# Sequence changes in a helical minibinder for dihydrofolate reductase

The starting design was an 88-residue minibinder with two helices laid against an insect dihydrofolate reductase.

Target sequence: MEPKLELMVAACSNMGIGFKGDLPWHLPSEKEFFTKMTNSTEDGKKKNAVIMGRKTWESIPAHRRPLSGRINVVLTRNKDLRFGDEVVVCNSFEEAVSVLSSSRYKEQIERFWVIGGAPIYEAALNSPHCHRVYFTKIMAEYECDTFFPSMDFGKFETIPDPHVSDEIQEEQGVRYRYQVFQAKH

Starting design: MSEAEEIEEEIYKLKREIRALDDILRDRVKDLKDVREKIRESGEGSGERRKLIELYIAISIKFISNLIEFRRVVAQYIRALARKARNQ

Structure prediction before any mutation:
């Protein structure tokens, strides 16, 4: 099976995704959406992979790393770093795709989630394996120092997903919506 | 797929769902502790404190909802194990 990358991102009106290593908002239901979607599989015998950069790994509280029930992949140029026996460490997206497509993993993994940060999102968007972007649009402005990279929306189409609500959400006085963009062939 | 294989797949799915809910519940506990600390550091009667208290209540409501969901899924898992035992 050719690996197909699914980006998972939440961004506010200015396309911001972070501030000082954290999210500028706190939306309990959106956080739950992330956990349920990245864990969900159609095949009960398979797991999903979550691919992230080192900064995103470090932003996860230590007692919650690695993300439970998912194969954690950390991209870093420092090949000597170890994050425990169950964490796959790669120095490039090409290496991660190669490792996860190997016979060890290809029958175990259903979906390949890309969960940030900005350089990792950019690499995924430029990859020939880029398939979908699960985009949470937060309809508010926040101070951010990290932004979702420029995306050529002409290369994508909006699609429905039966596991993703198409209604406007509201929580903590903040409106947001889920959108799914699929790459054109 | 045989009936036995369908029961096994259901059991695997329910186990993973239980693990995901456990992860969500643990995250809620951590978030509640963090927000409570921020409330303690905020000024009495401030707008910031009021917003933090509202967030604490919102997370608490989600936590209760997640506990109810967790109990339901555990019950489904127990029933699936019982069905597996009857097929042996």
């Amino acid at each position: 099976m050719e690996p197909k990358l699914e980006l998972m991102v939440a961004a506010c009106s200015n396309m911001g995704i972070g501030f000082k290593g954290d999210l500028p908002w706190h939306l309990p239901s959106e956080k739950e959406f992330f956990t349920k979607m990245t864990n969900s599989t159609e095949d009960g015998k398979k797991k999903n992979a979550v691919i992230m950069g080192r900064k995103t790994w470090e932003s996860i509280p230590a007692h919650r790393r690695p993300l439970s029930g998912r194969i954690n992949v950390v991209l870093t140029r420092n090949k000597d770093l170890r994050f425990g026996d169950e964490v796959v460490v790669c120095n490039s997206f090409e290496e991660a795709v190669s490792v996860l497509s190997s016979s060890r993993y290809k029958e175990q993994i259903e979906r390949f989630w890309v969960i940030g940060g900005a350089p990792i999102y950019e690499a995924a968007l430029n990859s020939p394996h880029c398939h979908r972007v699960y985009f949470t649009k937060i309809m508010a402005e926040y101070e951010c120092d990290t932004f979702f990279p420029s995306m050529d929306f002409g290369k994508f189409e909006t699609i429905p997903d039966p596991h993703v609500s198409d209604e406007i959400q509201e929580e903590q006085g903040v409106r947001y919506r889920y959108q799914v963009f699929q790459a054109k062939h | 797929m045989s009936e036995a294989e369908e029961i096994e797949e259901e059991i695997y799915k329910l186990k993973r769902e239980i693990r995901a809910l456990d992860d969500i519940l643990r995250d809620r506990v951590k978030d509640l502790k963090d927000v409570r600390e921020k409330i303690r550091e905020s000024g009495e009667g401030s707008g910031e404190r009021r917003k933090l208290i509202e967030l604490y209540i919102a997370i608490s409501i989600k936590f209760i909802s997640n506990l109810i969901e967790f109990r339901r899924v555990v019950a489904q898992y127990i029933r699936a194990l019982a069905r597996k035992a009857r097929n042996q």

The binder's first helix ran along the target helix carrying Pro28, Glu32, Lys36 and Asn39, reaching the loop around Gly44 at one end and His63 and Arg64 at the other. Its second helix lay against the target's His26, Glu32, Lys36 and Gln172.

All structures and binding outcomes here are computed predictions, with no experiment behind them. Each variant was made from the best design so far and compared with it.

## Arg49Asn/Glu54Ser

On the binder's second helix, Arg49 had no lasting contact with the target, and Glu54 only grazed the target's Gln172. With both replaced, the modelled interaction got stronger, and the pair was kept. Asn49 stayed out of contact, while Ser54 hydrogen-bonded to Gln172. A short hydroxyl side chain may suit that amide, though the two replacements were not separated.

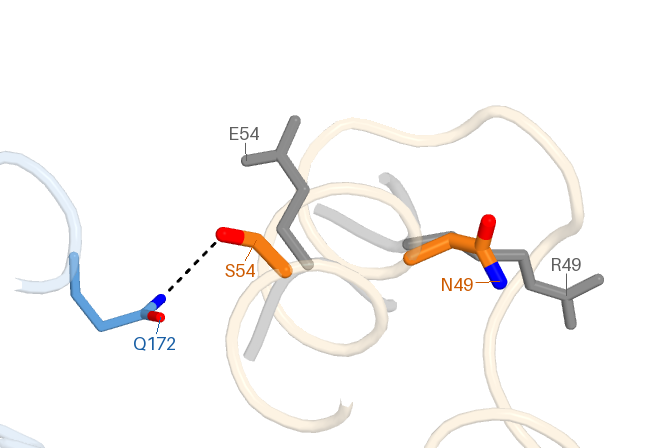
Glu54Ser and Arg49Asn with the target's Gln172, showing old side chains in gray, new ones in orange and target residues in blue. In every panel, a dashed line is a polar contact in that particular model; only those that persist from model to model count as bonds in the text.

## Leu21Met/Lys62Arg

The binder's Leu21 brushed the target's Lys36, while Lys62 lay against Ser29 and formed a salt bridge with Glu32. This variant was predicted to bind more weakly and was dropped. Arg62 preserved the lysine's contacts, but Met21 made no stable ones. Elsewhere, binder residues Arg28, Asp31 and Leu55 lost interactions, suggesting that the helices had shifted.

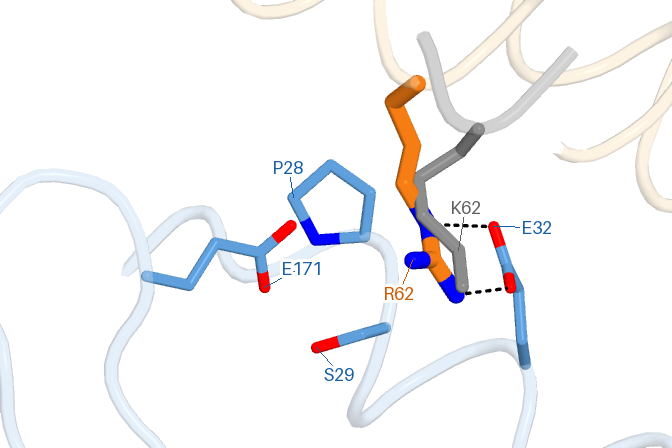
Lys62Arg beside the target's Pro28, Ser29, Glu32 and Glu171.

## Arg16Ala/Asp27Glu/Lys30Arg/Glu69Ile

The binder's Arg16 hydrogen-bonded to the target backbone at Asn39, Lys46 and Gly69. Asp27 paired with the target's Arg64, Lys30 leaned on His63, and Glu69 paired with Lys36 while sitting near the like-charged Glu32.

The modelled interaction became far weaker, with no reliable placement of the binder, and the variant was discarded. Alanine cannot supply arginine's side-chain hydrogen bonds, which makes position 16 a plausible cause, but any of the four replacements could have contributed.

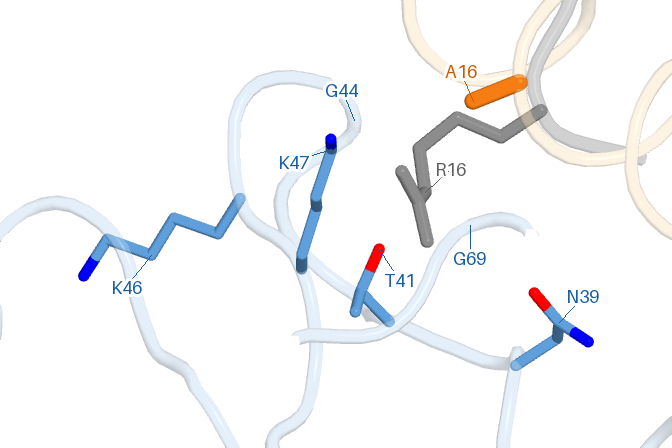
Arg16Ala, overlaid on the earlier design's pose, with the target's Asn39, Thr41, Gly44, Lys46, Lys47 and Gly69.

## Ala58Thr

Ala58, on the second helix, made only glancing contact with the target's Gln172. Threonine here was predicted to bind more tightly and was carried forward. It rested against the target's Glu171 and hydrogen-bonded to Gln172, as did the backbone of the binder's Ser54. Threonine offers both a methyl group and a hydroxyl, which probably let it fill space while satisfying a polar neighbor.

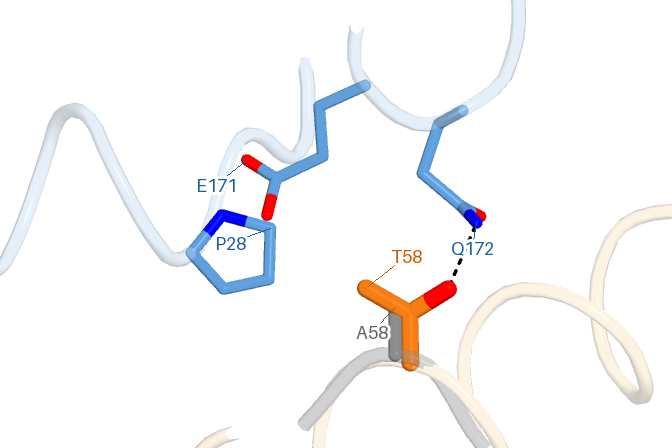
Ala58Thr with the target's Pro28, Glu171 and Gln172.

## Lys30Trp

Lys30, on the first helix, lay against the target's His63. Tryptophan made the modelled interaction stronger and joined the best design so far. The partner was still His63, but a broad, rigid ring probably covers a histidine better than a flexible chain does. Removing a positive charge near the target's Arg64 may also have helped.

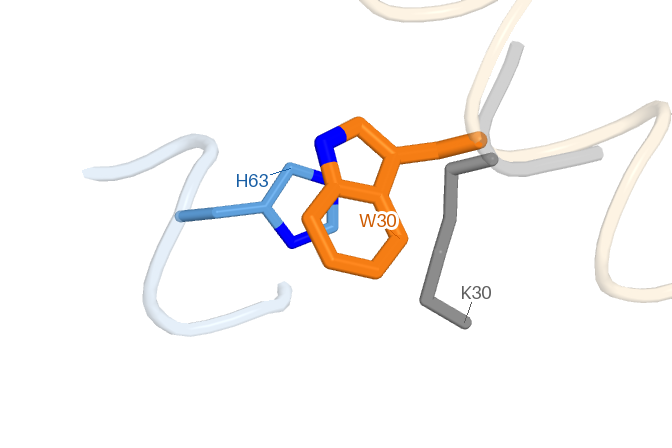
Lys30Trp next to the target's His63.

## Asp27Tyr/Trp30Tyr

The binder's Asp27 formed salt bridges with the target's Lys31 and Arg64, and Trp30 covered His63. Predicted binding was about the same with two tyrosines, so neither was adopted. Tyr30 still met His63. Tyr27 lay along Lys31, Thr35 and Arg64, hydrogen-bonding to Thr35 and the nearby target backbone. These contacts may have offset the lost salt bridges.

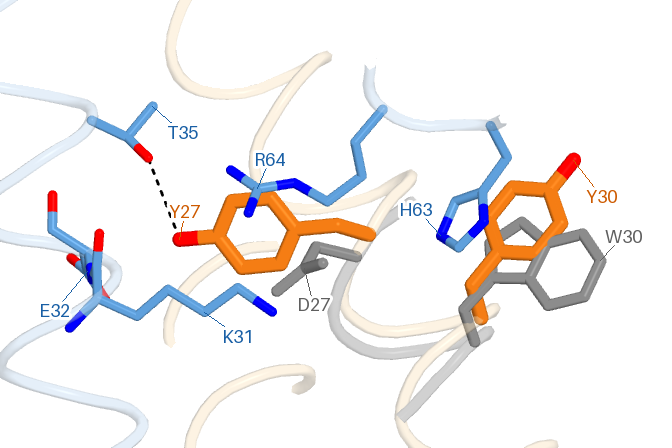
Asp27Tyr and Trp30Tyr with the target's Lys31, Glu32, Thr35, His63 and Arg64.

## Lys62Leu

The binder's Lys62 hydrogen-bonded to the target's Ser29 and paired with Glu32. Leucine left the modelled interaction essentially unchanged, and lysine stayed. Leu62 settled against the target's Pro28, apparently exchanging polar contacts for a nonpolar one of similar value.

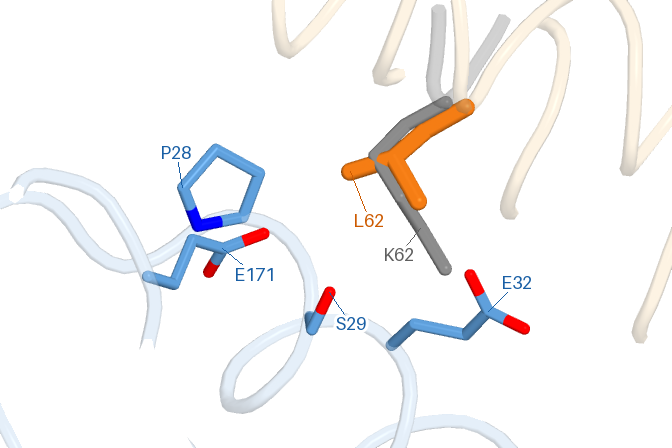
Lys62Leu with the target's Pro28, Ser29, Glu32 and Glu171.

## Ala20Val/Ile24Val/Asp27Asn/Asp34Glu

Along the first helix, Ala20 touched the target's Asn39, and Ile24 sat against Glu32, Thr35 and Lys36. Asp27 paired with the target's Lys31 and Arg64, while Asp34 had no persistent partner. The variant was predicted to bind more tightly, and all four replacements were kept.

Val20 reached Lys36 as well as Asn39, and Val24 retained the isoleucine's partners. Asn27 gave up the salt bridges, but the longer Glu34 formed one with Arg64. The binder's Arg16 and Asp23 gained hydrogen bonds to Asn39, while its Glu9 and Lys13 let go of the target loop around Gly44. The helix may have seated better overall, though no single replacement can take the credit.

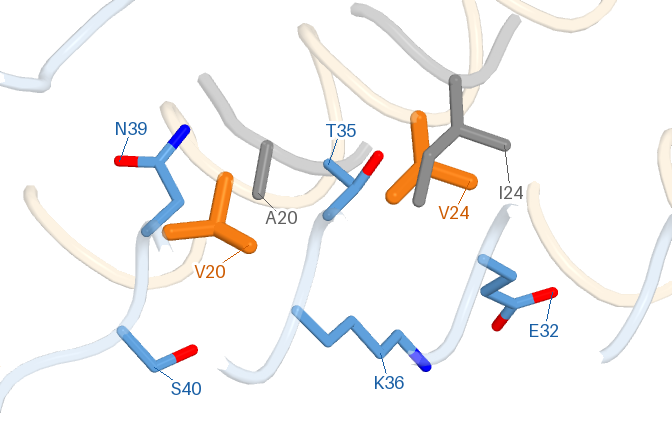
Ile24Val and Ala20Val with the target's Glu32, Thr35, Lys36, Asn39 and Ser40.

## Lys33Ala/Ala82Glu

Neither Lys33 on the first helix nor Ala82 on the second had a regular partner on the target. Replacing them made no real difference to predicted binding, and the pair was set aside. The new residues also stayed clear of the interface, which likely explains the result, although the binder's Asn27 picked up a hydrogen bond to the target's Arg64.

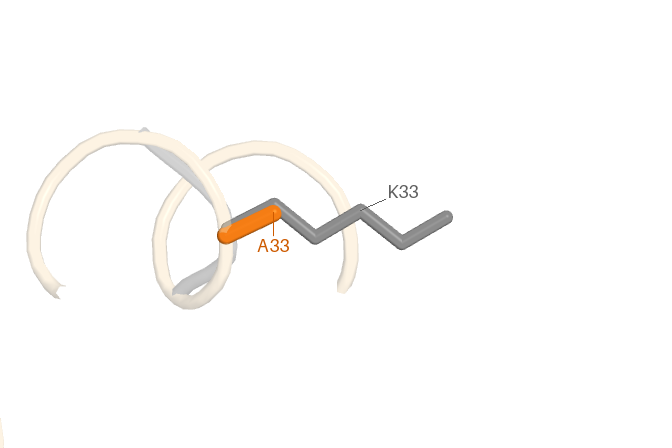
Lys33Ala, with no target residue close enough to be drawn.

## Arg28Phe

The binder's Arg28 lay on the target's Pro28, hydrogen-bonded to its backbone and paired with Glu32. The modelled interaction held about level with phenylalanine, so arginine remained. The ring rested against both Pro28 and Glu32, and the binder's Lys62 took up a salt bridge with Glu32. That rearrangement may have made up for the missing arginine.

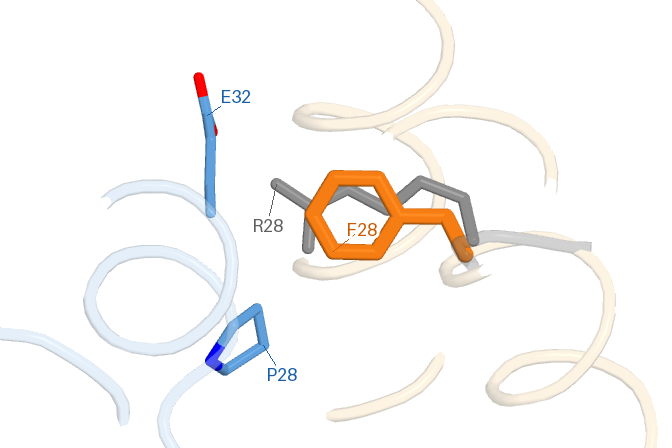
Arg28Phe with the target's Pro28 and Glu32.

## Trp30Tyr/Ser54Asp

The binder's Trp30 now touched both His63 and Arg64 of the target, and Ser54 bonded to Gln172 through side chain and backbone. This variant was predicted to bind about as tightly and was not taken forward. Tyr30 kept both partners, and Asp54 kept a side-chain hydrogen bond to Gln172. Each replacement seemed to preserve the useful chemistry: a ring at one position and a short polar group at the other.

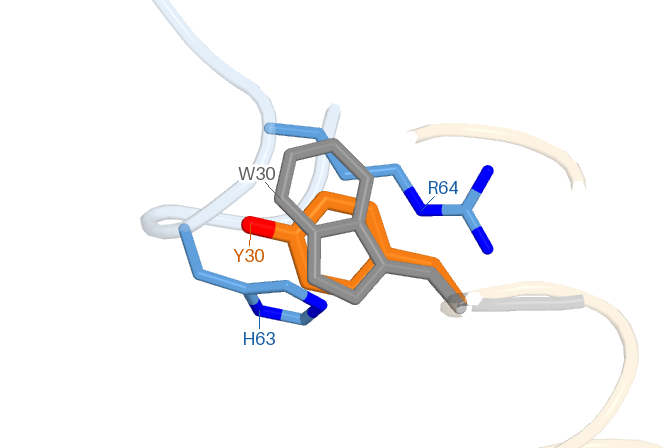
Trp30Tyr with the target's His63 and Arg64.

## Val20Asn/Val24His/Asp31Ser/Ser54His

The binder's Val20 and Val24 sat against the target helix between Glu32 and Asn39. Asp31 paired with the target's Lys31 and Arg64, and Ser54 bonded to Gln172. Predicted binding was far weaker, and the variant was rejected. No dependable pose emerged, so new contacts could not be read. Putting polar or bulky groups in place of the valines, losing the acid and enlarging position 54 are all possible causes.

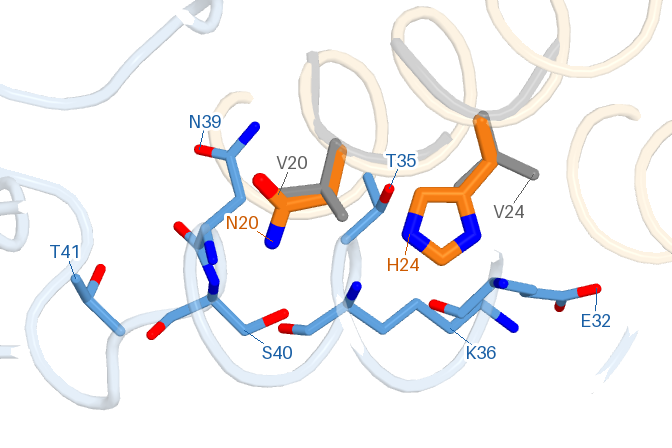
Val24His and Val20Asn, overlaid on the earlier design's pose, with the target's Glu32, Thr35, Lys36, Asn39, Ser40 and Thr41.

## Arg16Lys/Glu34Asp/Lys51Gln/Glu69Thr

The binder's Arg16 hydrogen-bonded to the target's Asn39 and Gly69, and Glu34 paired with Arg64. Lys51 skimmed the target's Gln172, and Glu69 paired with Lys36 near Glu32. The modelled interaction hardly changed, and the best design so far stood.

Lys16 still bonded to the backbone of Asn39, Asp34 still reached Arg64, and Gln51 remained marginal. Thr69 lost contact, shedding an attraction and a repulsion that may have roughly cancelled.

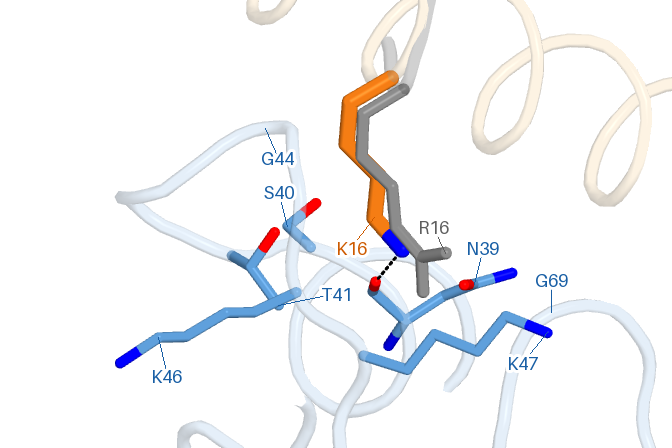
Arg16Lys with the target's Asn39, Ser40, Thr41, Gly44, Lys46, Lys47 and Gly69.

## Lys62Leu in the updated design

By this point the binder's Lys62 held only a hydrogen bond to the target's Ser29. With leucine, predicted binding was again about the same, and the replacement was not kept. Leu62 once more met the target's Pro28, suggesting that this position can do without a charge.

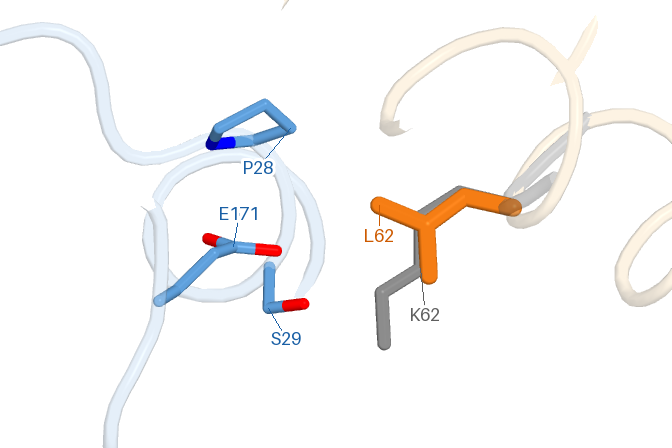
Lys62Leu with the target's Pro28, Ser29 and Glu171.

## Val20Ala/Glu34Arg

The binder's Val20 touched the target's Lys36 and Asn39, and Glu34 paired with Arg64. The modelled interaction got weaker, so both replacements were dropped. Ala20 reached only Asn39, and the binder's Arg16 and Asp23 lost their hydrogen bonds to that side chain. Arg34 had no salt bridge and only brushed the target's His26. Looser packing, the charge reversal or both could be responsible.

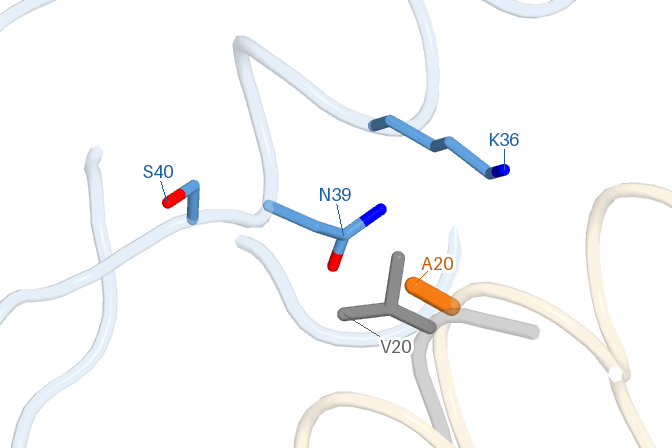
Val20Ala with the target's Lys36, Asn39 and Ser40.

## Val20Leu

Starting again from the binder's Val20, nestled against the target's Lys36 and Asn39, this variant changed only that side chain. It was predicted to bind far more weakly and was discarded. Leu20 touched the same residues, but the binder's Arg16 lost its hold on Lys47, the Gly69 backbone and the Asn39 side chain. The longer leucine probably propped the helix away from the target, so a small addition at one position cost contacts a turn away.

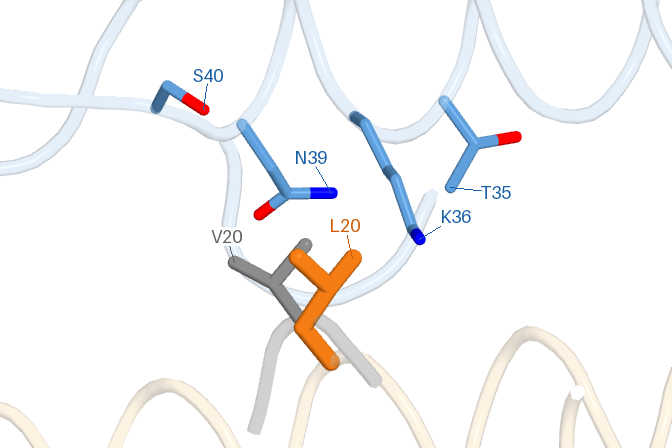
Val20Leu with the target's Thr35, Lys36, Asn39 and Ser40.

## What this target wants from a binder

The best design overall combined Ala20Val, Ile24Val, Asp27Asn, Lys30Trp, Asp34Glu, Arg49Asn, Glu54Ser and Ala58Thr. It was predicted to bind far more tightly than the start, with a confidently modelled interface.

Final design: MSEAEEIEEEIYKLKREIRVLDDVLRNRVWDLKEVREKIRESGEGSGENRKLISLYITISIKFISNLIEFRRVVAQYIRALARKARNQ

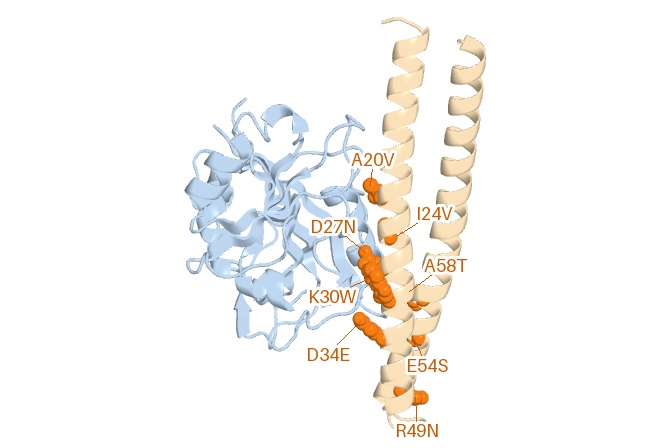
The final complex, with the target in pale blue, the binder in pale orange and side chains that differ from the start as orange spheres.

On the binder's first helix, the predictions favor compact nonpolar residues at 20 and 24, with valine at both in the best design. They also favor a long, basic hydrogen-bond donor at 16 for the target backbone around Asn39, and an aromatic ring at 30 for His63. Asp23 served the target's Asn39 and Arg70, and acids at 31 and 34 matched its positive Lys31 and Arg64 patch.

On the second helix, the predictions favor short polar residues at 54 and 58 facing the target's Gln172, with threonine at 58 the best-supported choice. Binder positions 27, 28, 62 and 69 accepted quite different chemistry.

The clearest thing to avoid is extra length at binder position 20. Removing the long side chain at 16, putting polar groups at 20 and 24, and removing or reversing the acids at 31 and 34 also accompanied weaker predicted binding, though only in combination with other replacements.